Scientist: The target is bacterial phosphoglycolate phosphatase: MTSSAPVRAVLFDLDGTLLDTAPDMIGALNALRDERGLEPLPFADLRPFVSHGSVALVRLGFPDATPSEFETLRQRFLELYGARIAEGTRPFPGTEALLDALEERRIPWGIVTNKPTRLTEALLEALELRHRACSVVCGDTFPERKPHPRPLLHAAAEAGAAPTQCLFVGDAQRDVLAARAAQMRALVARFGYIGPEDRVDSWPAHGWIDSPLDVLGWLDREADDPFLRR

The starting nanobody, numbered straight along its chain, is: QVQLVESGGGLVQPGGSLRLSCAASGIIFNGSIKGWYRQAPGKQRELVARSFSVSLINYADSVKGRFTISRDNDKSTVYLQMNSLKPEDTAVYYCNIITLGEYDEDDEDSWGQGTQVTVSS

Here is the predicted structure of the unmutated complex.
């Protein structure tokens, strides 16, 4: 007896969906390489790995590091990233207009990210976004993280919306899987940090967007998922 | 339950070739970091090849131009083609697959049991 309802809340992944965090994360890696006398790595080679965080970036940046050297480098990366948390990070084009439109319609919006709380809070405060979000659920808020549905279900409750009234937008397979497990509609942000091995068309999403503003076309739309119809 | 099953090792003459395989099960293979390491008697384990993607691969200097890492995502299998083998390539070779988490220390670093490669002089 589940029916599609108009969207009453929108939940976002952070990196590669709401915010383009690659300039500062890649900048921090290349600053670390400079501290060690190494040439910078090309931005384009690193961009697909930004959503994987410090482990992937430091492994890519220092492939010959021993286990003890790796941990030292990773901690230094986090210091460098924290010191530049929002120097180049900006919302993707169209995001500010989207958030304004959601707020005009009185549709609450929130964030569900696997990014740690300390980094997420610093970033959102620096961009003056923290006070606008109805919920901010981070990678360490619960023992479970995406693709587990708990973070999304918590954010929906804070938004005052049933899961079937929520739209989750993300750039990774884990986002789609989390939304499906939470019984939410899922949109894939194709402008995010999608790598060459991602088979995006095979993900069980409800749709794809090429710009943040494309979300607006989904707000009044009945779900096309045959499983949820009548 | 994660299993990494290596095969293809053995005894070979200098200048010969071997192809190692590592079949993975119980693990997220697509989007993982695939690697081969080796350990010679009395030495520390060392990186041989690591693949972040089909186009982003690192090789140890000692094997560049001779070894090639590749994968078949449909079979969840990573390969190491070893050509122009030398006595100093003699070692136990280990498959390594790292399933990345976001941002914290909880990556899942999985290792095979190792396969012996012996290049007789």
């Amino acid at each position: 007896m589940t029916s599609s309802a108009p969207v009453r809340a929108v939940l976002f992944d952070l990196d590669g969906t709401l915010l383009d965090t690659a300039p500062d994360m890649i900048g921090a890696l290349n600053a670390l390489r400079d501290e060690r006398g190494l040439e910078p790595l090309p931005f384009a080679d690193l961009r697909p790995f930004v959503s994987h965080g410090s482990v992937a970036l430091v492994r890519l940046g220092f492939p010959d590091a021993t286990p003890s050297e790796f941990e030292t480098l990773r901690q230094r990366f986090l210091e460098l990233y924290g010191a530049r948390i929002a120097e180049g990070t900006r919302p993707f084009p169209g995001t500010e207009a989207l958030l304004d439109a959601l707020e005009e319609r009185r549709i609450p919006w929130g964030i569900v990210t696997n990014k740690p709380t300390r980094l997420t809070e610093a970033l959102l405060e620096a961009l003056e976004l923290r006070h606008r979000a109805c919920s901010v659920v981070c990678g360490d808020t619960f023992p479970e993280r995406k693709p587990h549905p708990r973070p999304l279900l918590h954010a929906a409750a804070e938004a005052g919306a049933a899961p079937t009234q929520c739209l989750f937008v993300g750039d990774a397979q884990r986002d789609v899987l989390a939304a499906r497990a939470a019984q939410m509609r899922a949109l894939v942000a194709r402008f995010g940090y999608i790598g060459p091995e991602d088979r995006v068309d095979s993900w069980p999403a409800h749709g794809w967007i090429d710009s943040p503003l494309d979300v607006l076309g989904w707000l009044d739309r009945e779900a096309d998922d045959p499983f949820l119809r009548r | 339950q994660v299993q990494l099953v290596e095969s293809g090792g053995g005894l070979v003459q200098p200048g010969g070739s071997l192809r190692l395989s590592c079949a993975a099960s119980g693990i997220i293979f697509n989007g993982s970091i695939k690697g081969w390491y080796r350990q010679a008697p009395g030495k520390q384990r060392e990186l041989v090849a690591r693949s972040f993607s089909v186009s982003l691969i690192n090789y140890a200097d000692s094997v560049k131009g001779r070894f090639t890492i590749s994968r078949d995502n449909d079979k969840s299998t990573v390969y190491l083609q070893m050509n122009s083998l030398k006595p100093e390539d003699t070692a136990v070779y280990y498959c390594n697959i790292i399933t990345l988490g976001e941002y914290d220390e909880d990556d899942e670093d999985s290792w095979g049991q190792g396969t012996q490669v012996t290049v007789s002089s």

Colleague: Every structure and binding outcome here is computed rather than measured.

Scientist: What does Asn30→Tyr do in the binder's CDR1? The asparagine only grazes the target's Glu197 and Arg199.

Colleague: Predicted binding is essentially unchanged. The tyrosine rests against Arg199, apparently to little benefit, so the starting design remains the current lead.

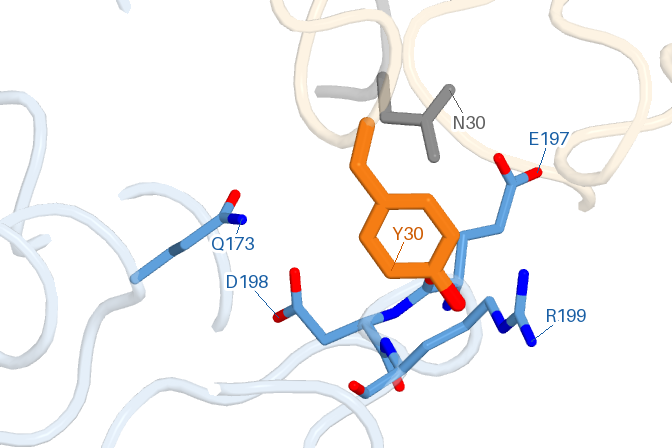
Asn30→Tyr beside target Gln173, Glu197, Asp198 and Arg199, with the old side chain gray, the new one orange and the target's residues blue. The close-ups each come from a single predicted structure, whose polar contacts are dashed; the text follows the consensus of the predictions, so the two can differ.

Scientist: And Glu102→Gly in CDR3? The glutamate hydrogen-bonds to the target's Asn114 and Arg145 and forms a salt bridge with Arg174.

Colleague: It is predicted to boost binding, and becomes the current lead. The glycine merely brushes target His52, Ser54 and Val55, while the backbone of binder Gly101 picks up a hydrogen bond to Asn114. Shedding the side chain may let the loop settle more comfortably.

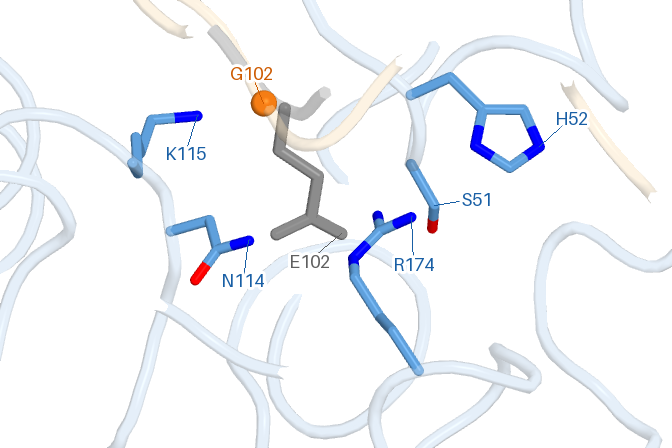
Glu102→Gly with target Ser51, His52, Asn114, Lys115 and Arg174.

Scientist: What about Gly31→Tyr + Asp107→Glu + Asp109→Asn? Gly31 hardly reaches the target's His52, and neither CDR3 aspartate holds a steady contact in the current lead.

Colleague: Together they give a predicted gain, and all three are kept. The pose shifts. Tyr31 lies against target Pro48, Phe49 and His52 and hydrogen-bonds to Asp198 and the Gly195 backbone. Glu107 pairs with target Arg59, and binder Arg50 with Asp64, while Asn109 has no lasting contact. The added ring and charge pairs plausibly help, but no single swap can take the credit.

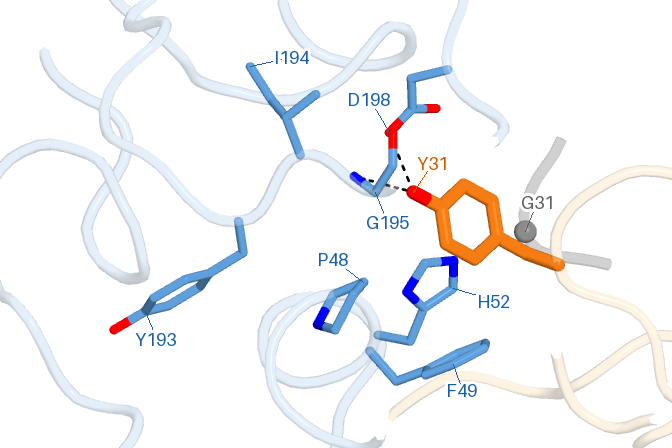
Gly31→Tyr with target Pro48, Phe49, His52, Tyr193, Ile194, Gly195 and Asp198.

Scientist: Binder Asp104 sits loosely near the target's Val55, Arg74 and Arg145. How does Asp104→His fare?

Colleague: That is a predicted loss, so the aspartate stays. Histidine leans on Arg145, but the Arg50 salt bridge to target Asp64 disappears. A negative charge probably suits the neighboring arginines better.

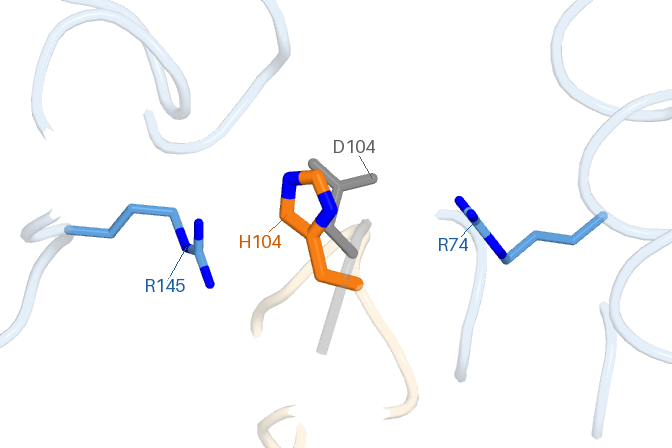
Asp104→His with target Arg74 and Arg145.

Scientist: Take Arg50→Lys + Gly102→Ala + Glu107→Tyr. Arg50, in CDR2, contacts target Pro63 and Asp64; Gly102 now shares a backbone hydrogen bond with Val55; and Glu107 touches Val55 and pairs with Arg59.

Colleague: The combination is predicted to diminish binding sharply and is dropped. No reliable pose emerges, so there are no new contacts to read, and this variant cannot tell us which swap is responsible.

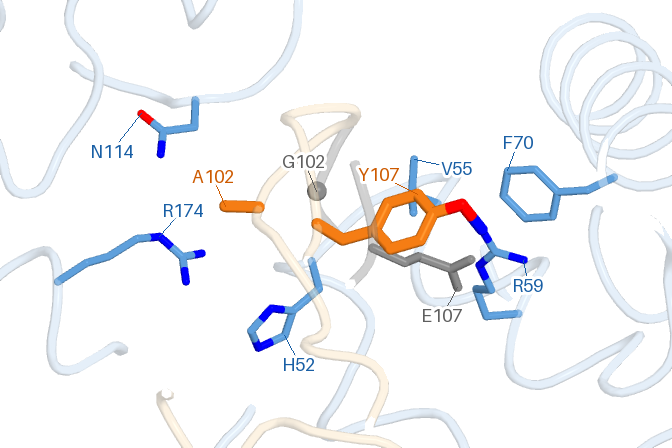
Gly102→Ala + Glu107→Tyr with target His52, Val55, Arg59, Phe70, Asn114 and Arg174.

Scientist: What happens with Gly101→Val? That CDR3 glycine just skims the target's His52, Val55 and Ala56.

Colleague: A large predicted loss follows, and the glycine stays. The pose moves, leaving valine faintly touching target Lys146, Pro147 and Arg174, while binder Leu100 loses Phe49 and Arg59. The loop may need a shape that a branched side chain resists.

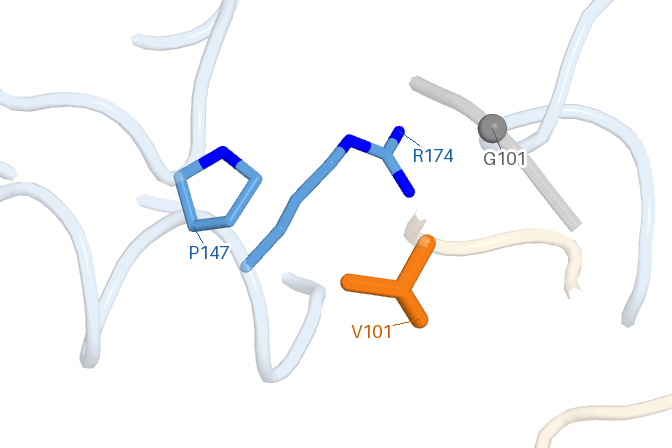
Gly101→Val with target Pro147 and Arg174, the old binder laid onto the new pose.

Scientist: And Tyr103→Asn? This CDR3 ring nestles against target Gly53, Ser54, Asn114, Lys115 and Pro116, and the residue hydrogen-bonds to Lys115 and Arg74.

Colleague: It is predicted to diminish binding greatly, so Tyr103 remains. Asparagine keeps only a contact with Lys115, and the pose shifts. It is probably too small to span the surface the ring covers.

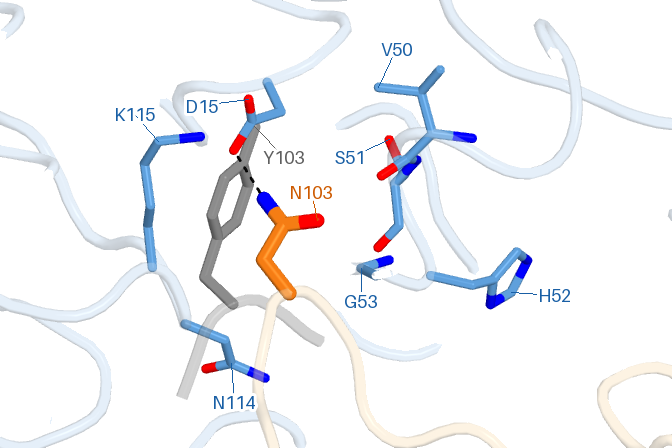
Tyr103→Asn with target Asp15, Val50, Ser51, His52, Gly53, Asn114 and Lys115, the old binder laid onto the new pose.

Scientist: In CDR2, Val54 lightly touches the target's Pro196 and Glu197. Does Val54→Ile matter?

Colleague: The prediction hardly moves, and the current lead stands. Isoleucine only grazes Glu197, so its extra carbon seems to find nothing to fill.

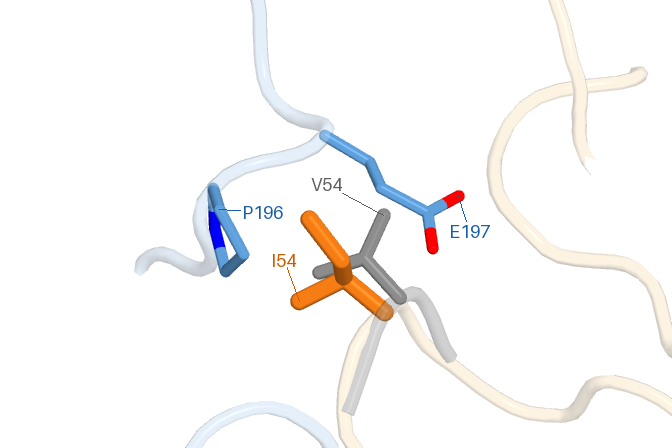
Val54→Ile with target Pro196 and Glu197.

Scientist: How about Gly102→Leu, where the glycine bonds backbone to backbone with target Val55?

Colleague: The predicted loss is large, and glycine is retained. Leucine makes only glancing contact with target His52 and Arg174, and the Val55 bond is gone. Since glycine also outperforms glutamate, this position likely needs minimal bulk or a flexible backbone.

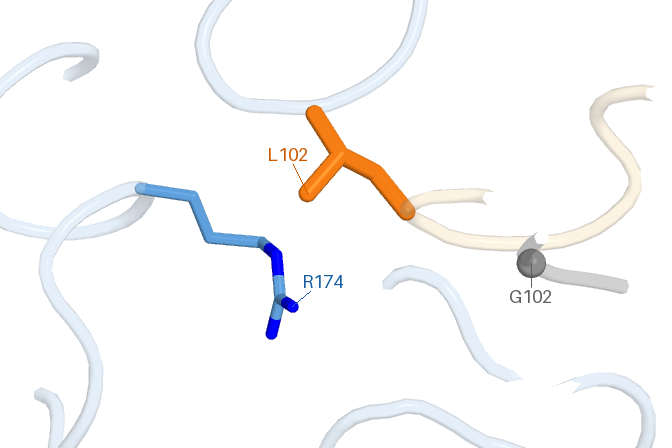
Gly102→Leu with target Arg174, the old binder laid onto the new pose.

Scientist: What of Tyr103→Lys? Again, the tyrosine lies between the target's Gly53 and Ser54 and its loop from Asn114 to Pro116.

Colleague: This swap is predicted to diminish binding severely and is discarded. The model finds no dependable pose. Like asparagine, lysine lacks the broad ring, and it may also be repelled by target Lys115.

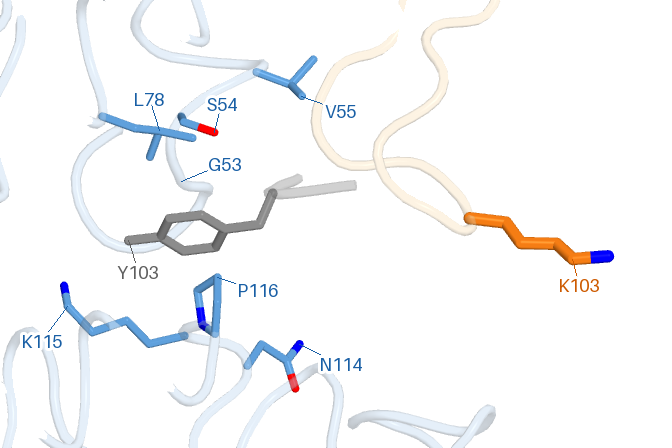
Tyr103→Lys with target Gly53, Ser54, Val55, Leu78, Asn114, Lys115 and Pro116, the variant laid onto the earlier design's pose.

Scientist: And Glu107→Tyr alone? The glutamate lies along target Val55 and forms a salt bridge with Arg59.

Colleague: It brings a large predicted loss, so Glu107 stays. Tyrosine finds no steady partner, and binder Gly102 loses its bond to Val55. An acid that reaches Arg59 seems to help hold CDR3 in place. This swap could account for the earlier triple's loss, though that doesn't clear the other two.

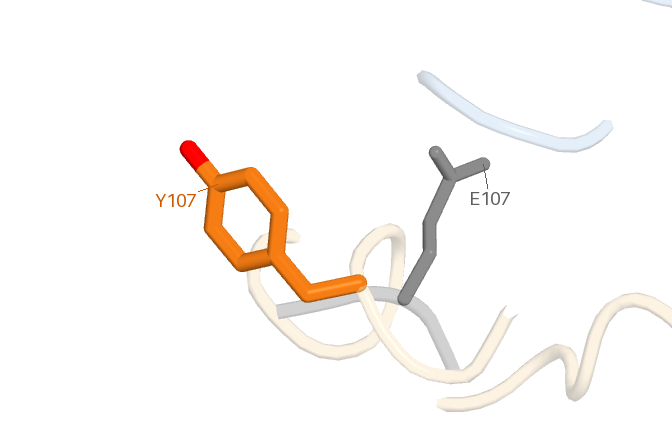
Glu107→Tyr, the old binder laid onto the new pose, with no target residue close enough to draw.

Scientist: In CDR2, Phe52 rests on the target's Leu60 and Pro63. What does Phe52→Leu do?

Colleague: It is predicted to boost binding greatly, making this the current lead. Leucine keeps only Pro63, while binder Lys34 gains a salt bridge with target Glu197. A smaller hydrophobic group may let the nanobody seat better, though the contacts don't fully explain so large an effect.

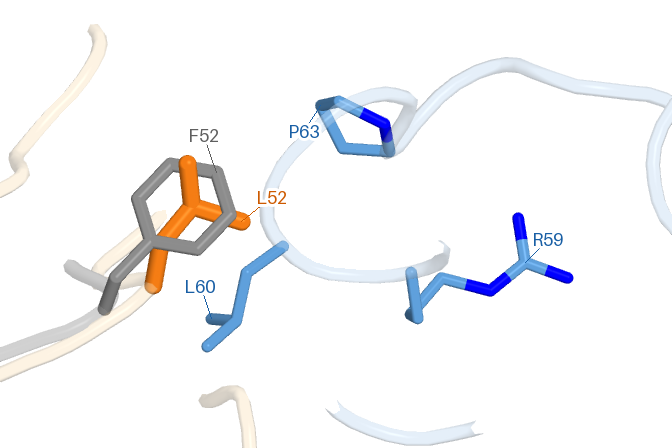
Phe52→Leu with target Arg59, Leu60 and Pro63.

Scientist: Consider Tyr31→Arg + Gly101→Pro + Glu107→Pro. Tyr31 covers target Pro48, Phe49 and His52 and hydrogen-bonds to Gly195, Glu197 and Asp198. Gly101 skims His52, Val55 and Ala56, and Glu107 pairs with Arg59.

Colleague: The result is a predicted loss, and none is kept. Arg31 covers much the same patch and forms a salt bridge with Asp198. Pro101 makes little contact, and Pro107 touches Val55 in place of Arg59. Losing that charge pair or stiffening CDR3 could be the cause, but the effects can't be separated.

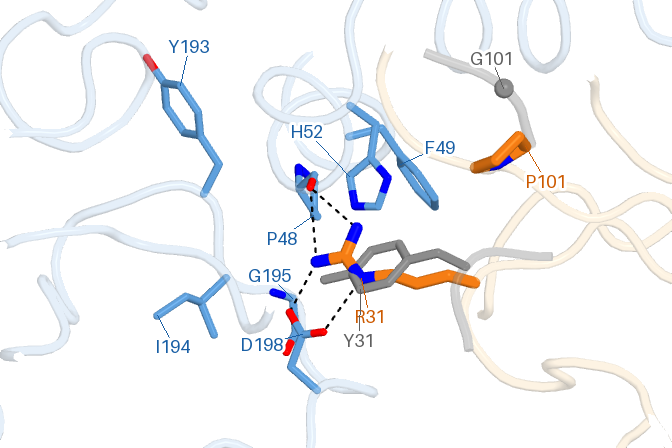
Tyr31→Arg + Gly101→Pro with target Pro48, Phe49, His52, Tyr193, Ile194, Gly195 and Asp198.

Scientist: What about Leu52→Tyr, with the leucine resting on target Pro63?

Colleague: That is predicted to diminish binding markedly, so leucine stays. Tyrosine touches both Leu60 and Pro63, as phenylalanine does. Both rings trail leucine, which suggests aromatic bulk fits poorly here despite the extra contact.

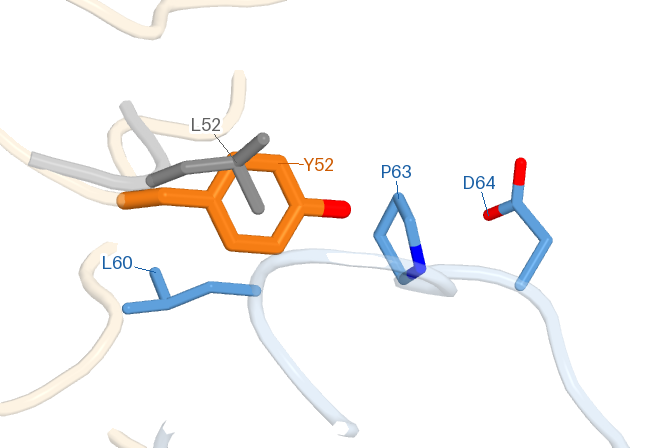
Leu52→Tyr with target Leu60, Pro63 and Asp64.

Scientist: And Leu56→Ala? This CDR2 leucine sits against the target's Asp45.

Colleague: A large predicted loss rules it out. Alanine still touches Asp45, while binder Tyr31 loses its hydrogen bond to the Gly195 backbone. Leucine's bulk may brace this edge of the interface, but the contacts say little about why it matters so much.

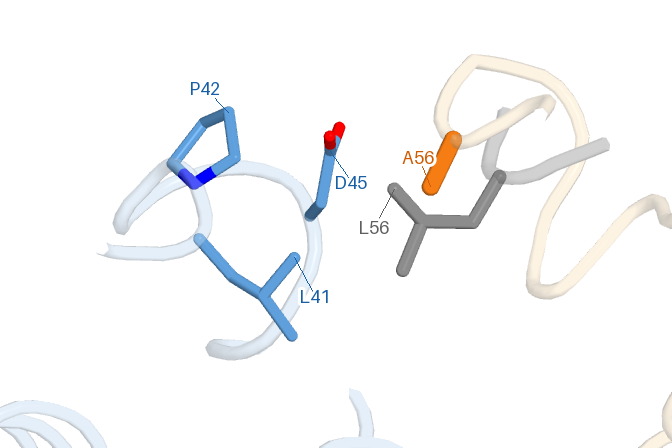
Leu56→Ala with target Leu41, Pro42 and Asp45.

Scientist: Also in CDR2, Ser53 leans on the target's Phe49. How does Ser53→Thr turn out?

Colleague: It gives a predicted gain and is carried forward. Threonine keeps Phe49 and adds packing and a hydrogen bond with Asp45. Binder Leu56 now reaches Pro42, although the salt bridge from Lys34 to Glu197 is lost. The added methyl probably fills space while steadying the hydroxyl.

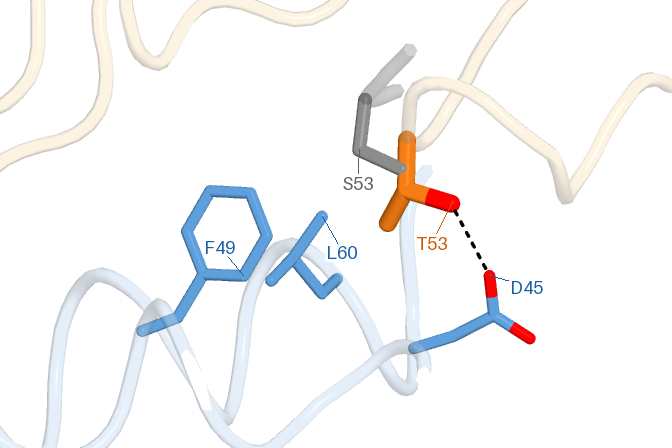
Ser53→Thr with target Asp45, Phe49 and Leu60.

Scientist: Which design is best overall?

Colleague: That one, carrying Gly31→Tyr + Phe52→Leu + Ser53→Thr + Glu102→Gly + Asp107→Glu + Asp109→Asn. It shows a large predicted gain over the start, with a confidently modelled interface: QVQLVESGGGLVQPGGSLRLSCAASGIIFNYSIKGWYRQAPGKQRELVARSLTVSLINYADSVKGRFTISRDNDKSTVYLQMNSLKPEDTAVYYCNIITLGGYDEDEENSWGQGTQVTVSS

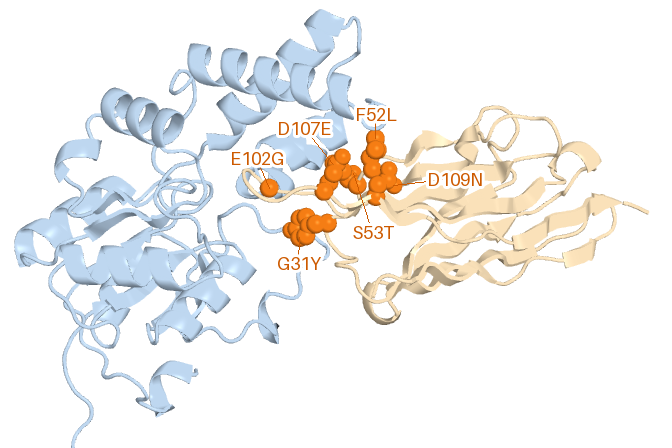
The whole final complex, target pale blue and binder pale orange, with side chains that differ from the start as orange spheres.

Scientist: So what does this target want from a binder?

Colleague: The predictions favor a flexible CDR3, with glycines at binder positions 101 and 102 and Tyr103 against target Gly53, Ser54, Lys115 and Pro116. They favor acids facing the target's arginines: Glu107 at Arg59 and Asp104 at Arg145.

In CDR2 they favor moderate side chains: Leu52 on Pro63, Thr53 between Asp45 and Phe49, and Leu56 beside Leu41 and Pro42. The best design also sets Tyr31 against Phe49, His52 and Asp198, Leu100 against Phe49 and Leu60, and Arg50 opposite Asp64, though none of these is tested alone.

Extra bulk at binder positions 30 and 54 makes little predicted difference. The changes to avoid are rings at 52, bulky side chains at 101 or 102, trimming Leu56, and giving up the ring at 103 or the acids at 104 and 107.